# Side-chain substitutions in a minibinder directed at RelE3

The target is the putative toxin RelE3 from Crenothrix polyspora.

Target sequence: MPQIIYSDQSNRDLARLSEFMAKIEPTLRSRVVITIVNAIERLKIFPEIAKPSQDKKYQHMRELFIPFGAAGYAALYEYQEKTDTILIASIRHVREAGYKLNQ

Starting binder sequence: QIREFRKLSRRRRSNRALMRIILQNIQELIDLLKRAESLSPAERKEIFENIRALYDIFKGVPDEDKDELLQMLREALRAQ

Backbone model:
């Protein structure tokens, strides 16, 4: 089973995304975290299930869609076969303009 | 060897940061239960189910990381 590593940016993204939803409804904070973490855990079984990113900067990475309500989130990740590692690089809401990797 | 050490250190920082998010979420759900006088039975059930789901994620942490994370949990609960 691959190991999963969340980057510093993806941990900040998870905190940011859950806090935004908590301002709408407090119980959504935990629902966001649970939904995203559980979806990412399934990559241990299917590390290459998601399509390659369409962003030219990140063509070596894949983008996992995570349904949530009427929209959802996307996780940008890389499967490093030699080390059997899944690196979660960034997470965004699908309606955001892009990933915060340059910040 | 340096590459392996850096990978282990990055994994531990990743686990610690994620677990802080998990523990903060558990604490805030507990606070919601304490403060909310008008929660319906369905709302209370959802909050308990979410606490359980978050705790199950926390329990999946490797044993070598648990002492530090348990100390973080004790501190978060004591602050209440």
């Amino acid at each position: 089973m691959p190991q999963i590593i969340y980057s510093d940016q993806s941990n900040r993204d998870l905190a940011r995304l859950s806090e935004f939803m908590a301002k709408i409804e407090p119980t959504l904070r935990s629902r966001v975290v649970i939904t995203i973490v559980n979806a990412i855990e399934r990559l241990k079984i299917f590390p290459e299930i998601a399509k390659p990113s369409q962003d030219k900067k990140y063509q070596h990475m894949r983008e996992l869609f995570i349904p949530f309500g009427a929209a959802g989130y996307a996780a940008l990740y890389e499967y490093q076969e030699k080390t059997d590692t899944i690196l979660i690089a960034s997470i965004r809401h699908v309606r955001e303009a892009g990933y915060k990797l340059n910040q | 060897q340096i590459r392996e050490f850096r990978k282990l250190s990055r994994r531990r920082r990743s686990n610690r940061a994620l677990m802080r998010i998990i523990l903060q979420n558990i604490q805030e759900l507990i606070d919601l239960l304490k403060r909310a006088e008008s929660l319906s039975p369905a709302e209370r059930k959802e909050i308990f189910e979410n606490i359980r789901a978050l705790y199950d994620i926390f329990k999946g942490v490797p044993d070598e990381d648990k002492d530090e994370l348990l100390q973080m949990l004790r501190e978060a609960l004591r602050a209440q």

All structures and binding effects described here are computed, and only experiment could confirm them.

1. The first round combines p.Leu32Ala/p.Asn50Thr. Leu32, in the binder's first helix, grazes target Pro26 and Thr27, while Asn50, in its second helix, hydrogen-bonds to target Ser30 and lies against Ile34. The pair is predicted to destabilize the complex severely, and the starting design remains the incumbent, the best so far. No reliable binding arrangement emerges. Both side chains lose reach, but their effects cannot be separated.

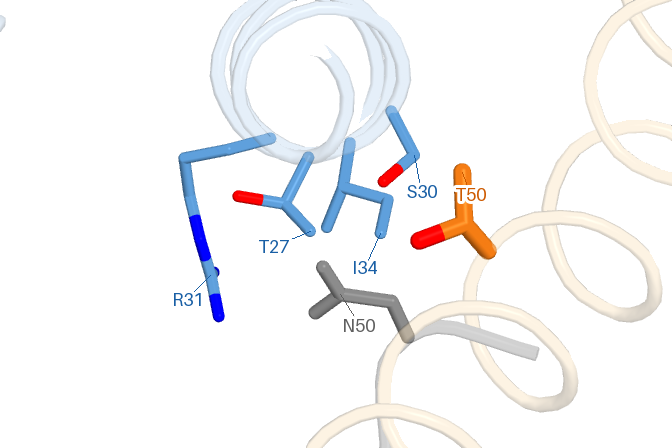
The p.Asn50Thr site near target Thr27, Ser30, Arg31 and Ile34, with the variant superposed on the earlier pose and the old side chain in gray, the new in orange and target residues in blue. The close-ups each come from a single predicted structure, whose polar contacts are dashed; the text goes by what most predictions agree on, which may be fewer bonds.

2. In p.Ser14Trp/p.Ile21Ser/p.Asn50Ser, Asn50 changes along with two first-helix residues. Binder Ser14 rests on target Tyr6 and hydrogen-bonds to its backbone, and Ile21 covers target Asn11 and Leu14. This variant comes out far behind in the prediction, again without a dependable pose. Crowding by tryptophan, loss of the isoleucine's nonpolar surface and shortening at position 50 could each contribute.

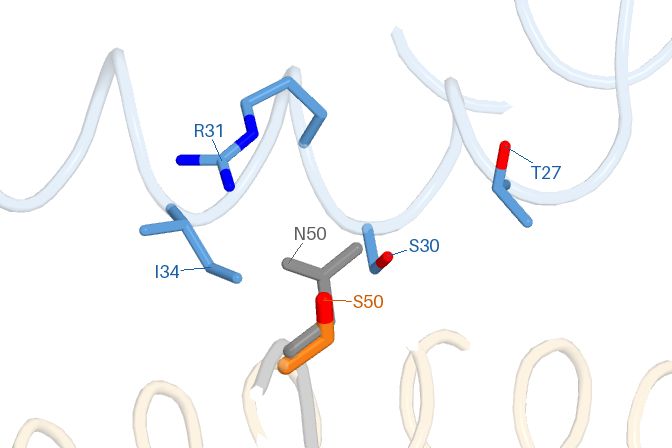
The p.Asn50Ser site beside target Ser30 and Ile34, with the variant superposed on the earlier pose.

3. The substitution p.Leu29Val alters a first-helix leucine that leans on target Ser30. The variant is predicted to bind much worse, and the model cannot place it with confidence. Valine is also hydrophobic, but it is shorter and branches beside the backbone, so it may both fall short of the target and sit less comfortably in a helix.

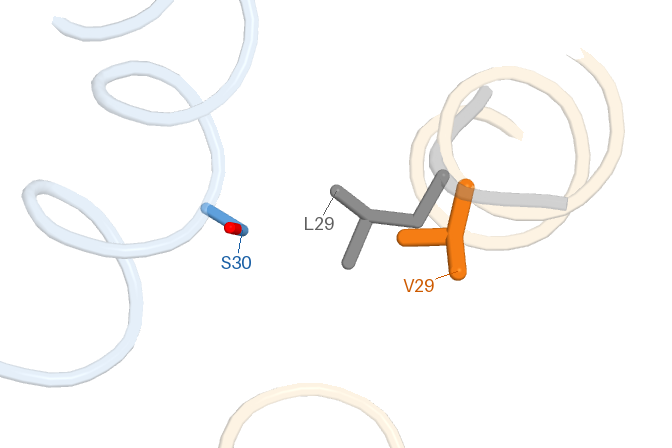
The p.Leu29Val site and target Ser30, with the variant superposed on the earlier pose.

4. Binder Leu18, which meets Tyr6 on a target strand, is the subject of p.Leu18Phe. The substitution is predicted to stabilize the complex and enters the incumbent. Phenylalanine keeps Tyr6 and also reaches target Leu14 and Val37, suggesting that the ring fills a hydrophobic space between strand and helices that leucine leaves partly empty. Elsewhere, binder Ser14 gains a hydrogen bond to target Asp8, and binder Glu46 a salt bridge to target Arg31.

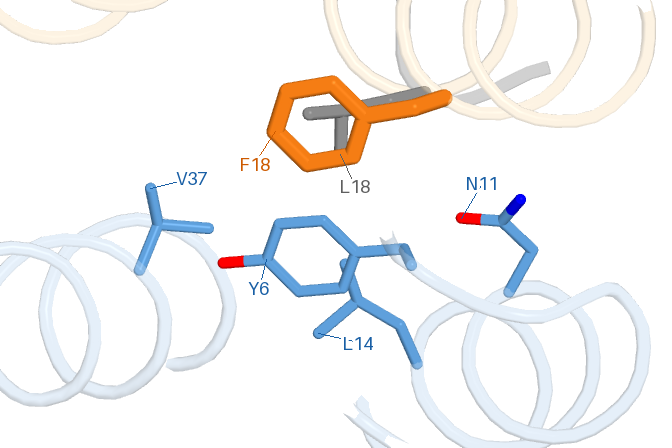
The p.Leu18Phe substitution among target Tyr6, Asn11, Leu14 and Val37.

5. Next, p.Ile22Leu exchanges isomers at a first-helix position that only brushes target Val33. Predicted binding is essentially unchanged, and Ile22 stays. The leucine makes no persistent target contact, and binder Ala53 loses touch with target Ile34. Neither contact seems to matter much here.

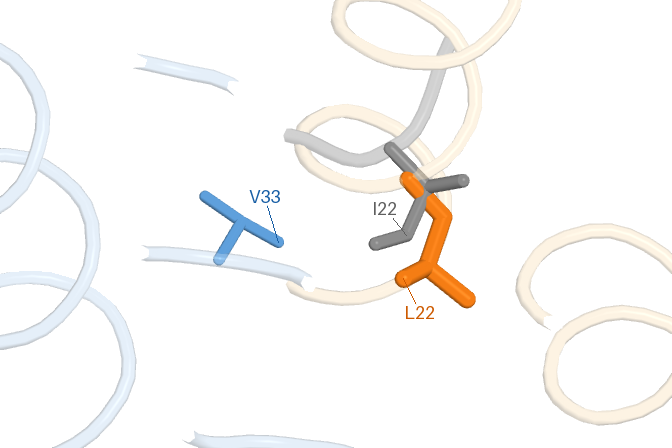
The p.Ile22Leu substitution near target Val33.

6. This round introduces p.Arg3Leu/p.Asn25Ala into the first helix. Binder Arg3 has no lasting contact with the target, whereas Asn25 lies against target Arg29 and hydrogen-bonds to the backbone of Ser30. The variant comes out ahead in the prediction, and both substitutions are carried forward. Leu3 remains off the interface, Ala25 nestles against Arg29 and Ser30, and binder Glu28 now touches target Pro26. A small, helix-favoring alanine may allow a closer fit that outweighs the lost hydrogen bond, although Leu3 could share the credit.

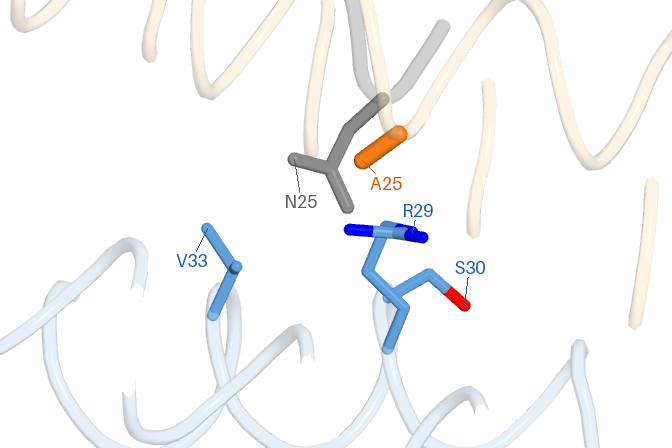
The p.Asn25Ala substitution facing target Arg29, Ser30 and Val33.

7. The substitution p.Ile2Leu concerns a residue near the binder's amino terminus that does not engage the target. The prediction shows no appreciable difference, so the incumbent stands. Leucine is equally detached, as expected of a conservative exchange away from the interface.

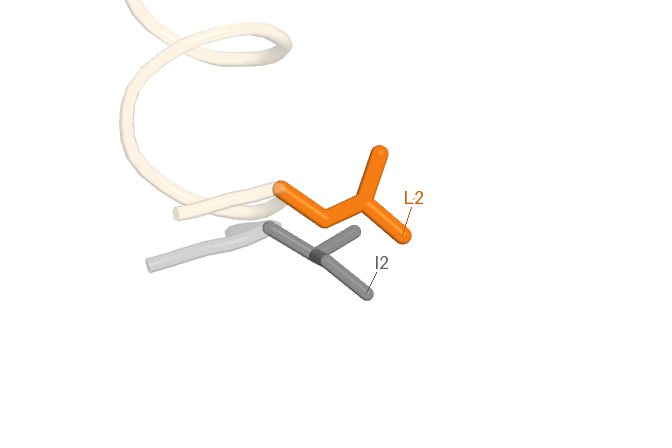
The p.Ile2Leu site, with no target residue near enough to be drawn.

8. In the second helix, p.Leu54Phe replaces a leucine seated on target Val33 and Ile34. The variant is predicted to bind far worse and is discarded. Phenylalanine retains both neighbors and adds target Ser30, so the contacts alone do not explain the loss. The rigid ring may be too bulky for a space that leucine already fills.

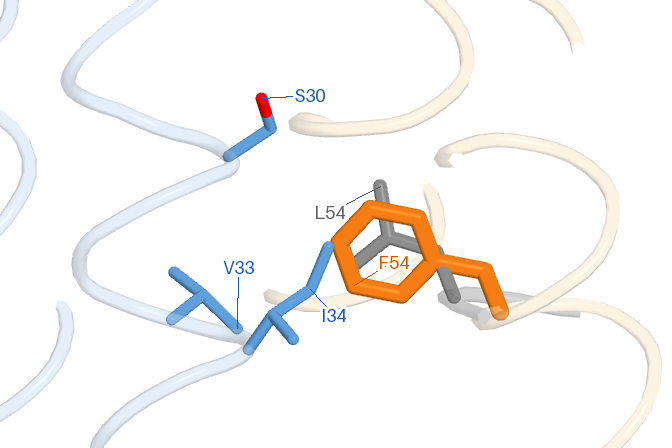
The p.Leu54Phe substitution against target Ser30, Val33 and Ile34.

9. With p.Leu54Met, the same leucine on target Val33 and Ile34 gives way to an unbranched chain. This is predicted to destabilize the complex, though less than phenylalanine. Methionine exchanges Val33 for Val37, and binder Ile57 reaches target Glu41, while binder Ala25 and Glu28 lose their packing on target Arg29 and Pro26, respectively. Leucine's particular shape, beyond its hydrophobicity, appears to keep the binder well seated.

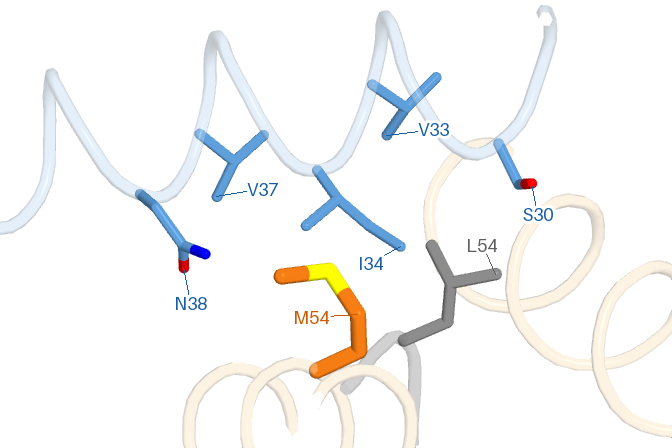
The p.Leu54Met substitution near target Val33, Ile34 and Val37.

10. The substitution p.Leu29Arg revisits binder Leu29, which now contacts target Thr27 and Ser30. The prediction puts the variant far behind the incumbent and yields no trustworthy pose. A long cationic chain probably suits this spot poorly, with target Arg31 nearby. Together with the valine result, this suggests a need for both leucine's dimensions and its nonpolar character.

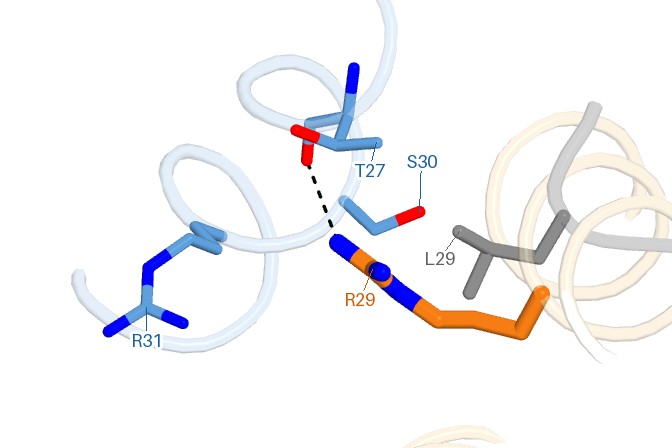
The p.Leu29Arg site near target Thr27, Ser30 and Arg31, with the variant superposed on the earlier pose.

11. The pair p.Ser14Asn/p.Ile21His acts on the first helix. Binder Ser14 hydrogen-bonds to target Asp8 and, through the backbone, to Asn11, while Ile21 rests on target Asn11, Leu14 and Ala15. The variant is predicted to bind much worse. Asn14 keeps the Asn11 bond and touches Ser7, but trades Asp8 for the Tyr6 backbone. His21 bonds to the Asn11 backbone and still meets Leu14 and Ala15, while binder Glu28 leaves target Pro26. The new hydrogen bonds may not repay the cost of burying larger polar groups, though neither substitution is tested alone.

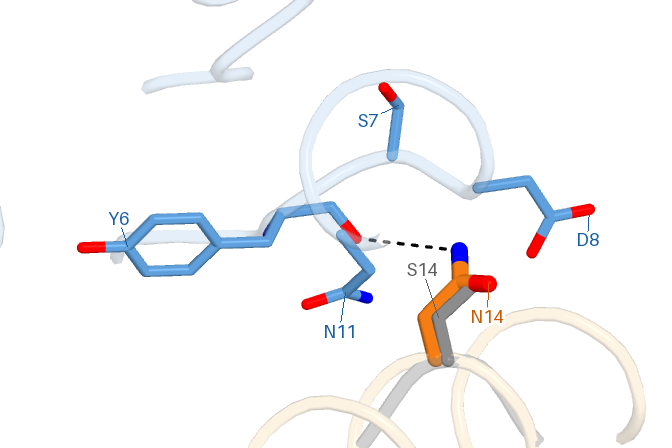
The p.Ser14Asn substitution beside target Tyr6, Ser7, Asp8 and Asn11.

12. In p.Gln1Ser/p.Arg6Met/p.Gln24Thr, binder Gln1 and Arg6 start with no steady hold on the target, and first-helix Gln24 lies against target Arg29. Together the substitutions are predicted to stabilize the complex, and all three join the incumbent. Ser1 and Met6 stay clear of the target, Thr24 preserves the Arg29 contact, and binder Ser14 regains its hydrogen bond to the backbone of target Tyr6. A subtle repositioning of the helix is plausible, but no single substitution can be credited.

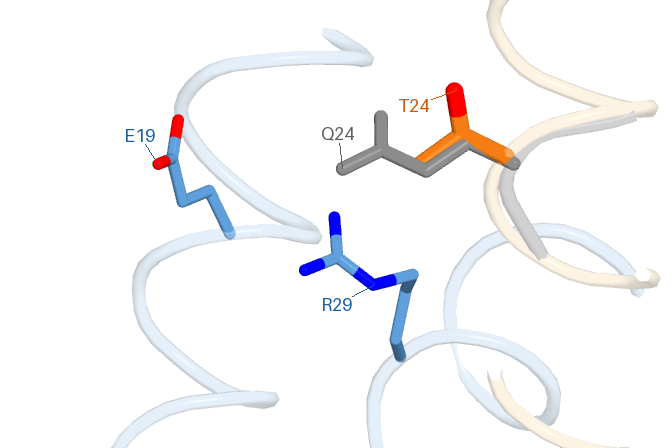
The p.Gln24Thr substitution with target Glu19 and Arg29.

13. The round p.Ala53Gln/p.Ile57Phe enlarges two second-helix residues. Both touch target Ile34, and Ile57 also touches Val37. The variant comes out behind in the prediction. The old contacts persist, Gln53 hydrogen-bonds to target Asn38, and Phe57 packs against it. However, binder Ser14 loses its bond to target Tyr6 and binder Leu29 separates from target Thr27, so the added bulk may displace the first helix.

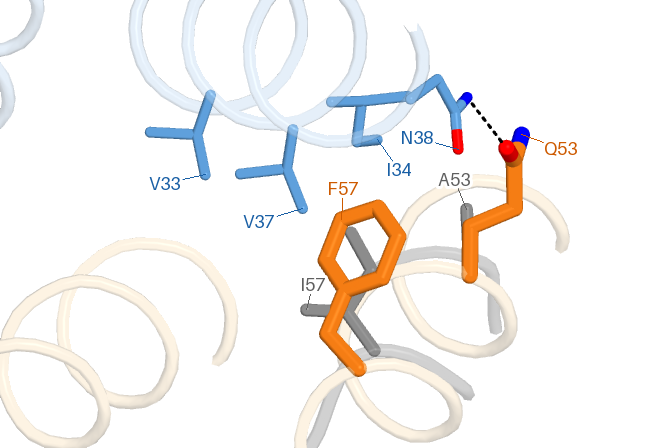
The p.Ala53Gln/p.Ile57Phe substitutions along target Val33, Ile34, Val37 and Asn38.

14. Adjacent first-helix residues change in p.Glu28Gln/p.Leu29Met. Binder Glu28 contacts target Pro26 and forms a salt bridge with target Arg29, while binder Leu29 sits on Thr27 and Ser30. A large destabilization of the complex is predicted. Gln28 still hydrogen-bonds to Arg29 but loses Pro26, and Met29 keeps only Ser30. Binder Thr24 and Ala25 also part from target Arg29, and Ile57 from target Ile34. Losing the charge pair, the leucine's shape or both probably loosens the interface.

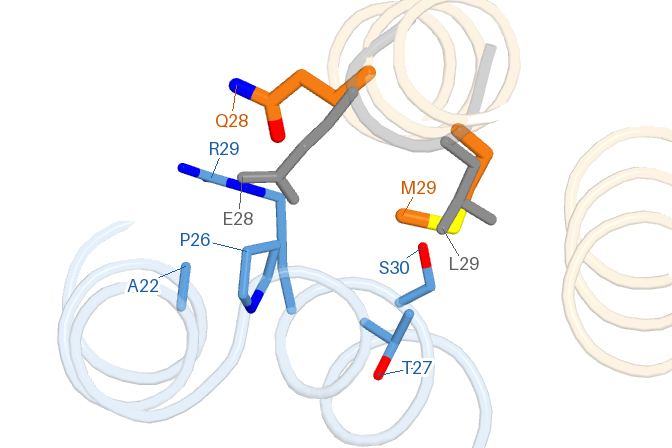
The p.Glu28Gln/p.Leu29Met substitutions near target Pro26, Thr27, Arg29 and Ser30.

15. Here p.Ile57Phe appears alone, replacing the isoleucine that lies on target Ile34 and Val37. The variant is predicted to bind worse. As in round 13, the ring adds target Asn38 while binder Leu29 loses target Thr27. Phenylalanine is therefore sufficient for a predicted penalty, perhaps because it acts as a wedge against the target helix.

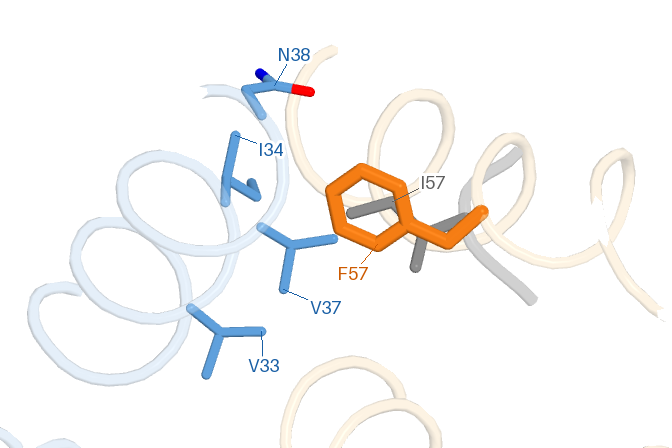
The p.Ile57Phe substitution near target Ile34, Val37 and Asn38.

16. The combination p.Ile2Leu/p.Asn50Met involves the detached binder Ile2 and Asn50, which now touches only target Ile34. The variant comes out level in the prediction and is not retained. Leu2 again makes no contact, while Met50 extends to target Thr27 and Arg31 as well as Ile34. A polar amide thus appears dispensable at position 50 in this background, and the wider contact brings no evident benefit.

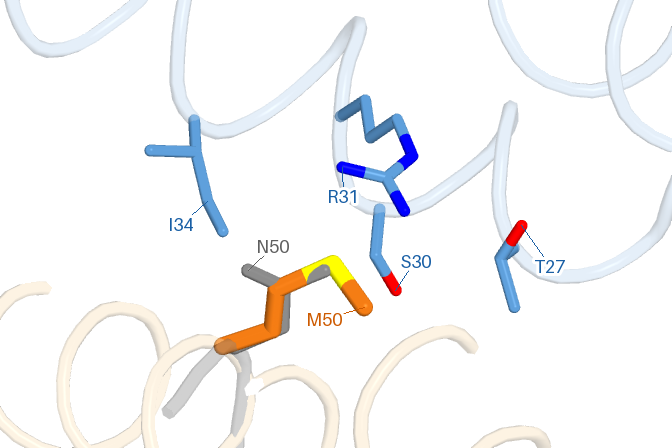
The p.Asn50Met substitution among target Thr27, Ser30, Arg31 and Ile34.

17. The next round is p.Phe18Met/p.Glu46Arg/p.Pro62Glu. Binder Phe18 spans target Tyr6, Leu14 and Val37, second-helix Glu46 only skims target Arg31, and the loop residue Pro62 grazes target Gln3. The variant falls far behind in the prediction. Met18 keeps the same neighbors, Arg46 and Glu62 make no lasting contact, and binder Ile21 loses its packing on target Asn11. Methionine may fill the space less well than a ring, but repulsion from Arg31 or a more flexible loop could also be responsible.

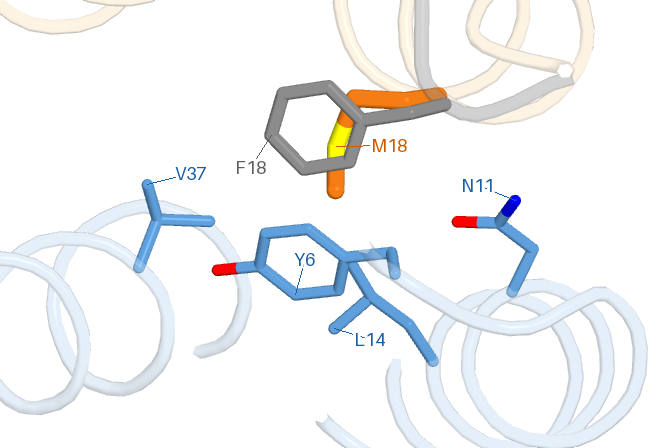
The p.Phe18Met substitution among target Tyr6, Asn11, Leu14 and Val37.

18. In p.Glu28Tyr/p.Leu54Glu, the binder residues replaced are Glu28, which touches target Pro26 and pairs with Arg29, and Leu54, which rests on target Val33 and Ile34. The variant is predicted to bind far worse and has no convincing pose. It removes a salt bridge and brings a carboxylate to a hydrophobic surface, either of which might account for the result.

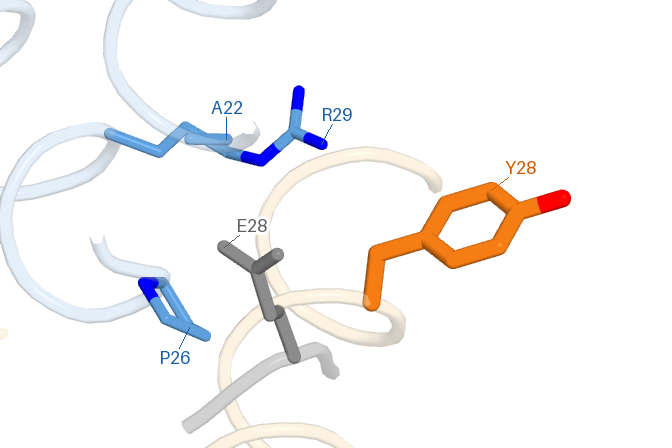
The p.Glu28Tyr site near target Ala22, Pro26 and Arg29, with the variant superposed on the earlier pose.

The best design overall is the incumbent from round 12, which carries p.Gln1Ser/p.Arg3Leu/p.Arg6Met/p.Leu18Phe/p.Gln24Thr/p.Asn25Ala. It is predicted to bind far better than the starting design, through a confidently modelled interface.

Final binder sequence: SILEFMKLSRRRRSNRAFMRIILTAIQELIDLLKRAESLSPAERKEIFENIRALYDIFKGVPDEDKDELLQMLREALRAQ

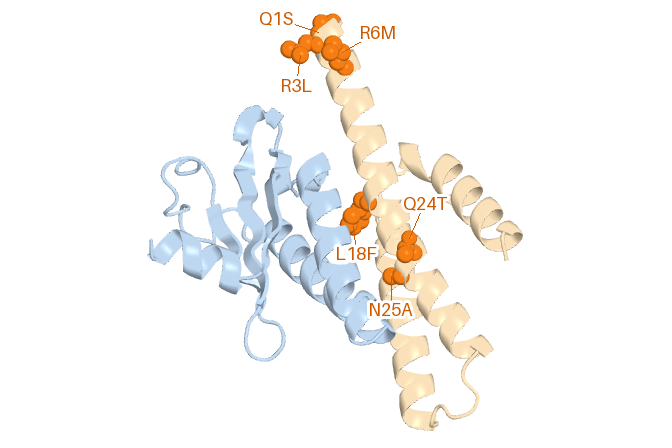
The final complex, with the target in pale blue, the binder in pale orange and side chains that differ from the start as orange spheres.

Against RelE3, the predictions favor closely fitted hydrophobic side chains on both contacting helices of the binder. Phenylalanine at position 18, the only individually demonstrated gain, bridges target Tyr6, Leu14 and Val37. Leucine is preferred at 29, against target Thr27 and Ser30, and at 54, against Val33 and Ile34, while isoleucine at 57 suits Ile34 and Val37.

With less certainty, since these positions change only in combination, the predictions favor a small serine at 14 beside the target's Tyr6 backbone, isoleucine at 21 over target Leu14 and Ala15, and compact Thr24 and Ala25 with acidic Glu28 around target Arg29. Position 50 appears to accept asparagine or methionine. The changes to avoid are aromatic bulk at 54 or 57, methionine at 54, and a shorter or positively charged side chain at 29. Extra contacts or hydrogen bonds do not in themselves improve predicted binding, particularly when they come at the expense of the fit elsewhere.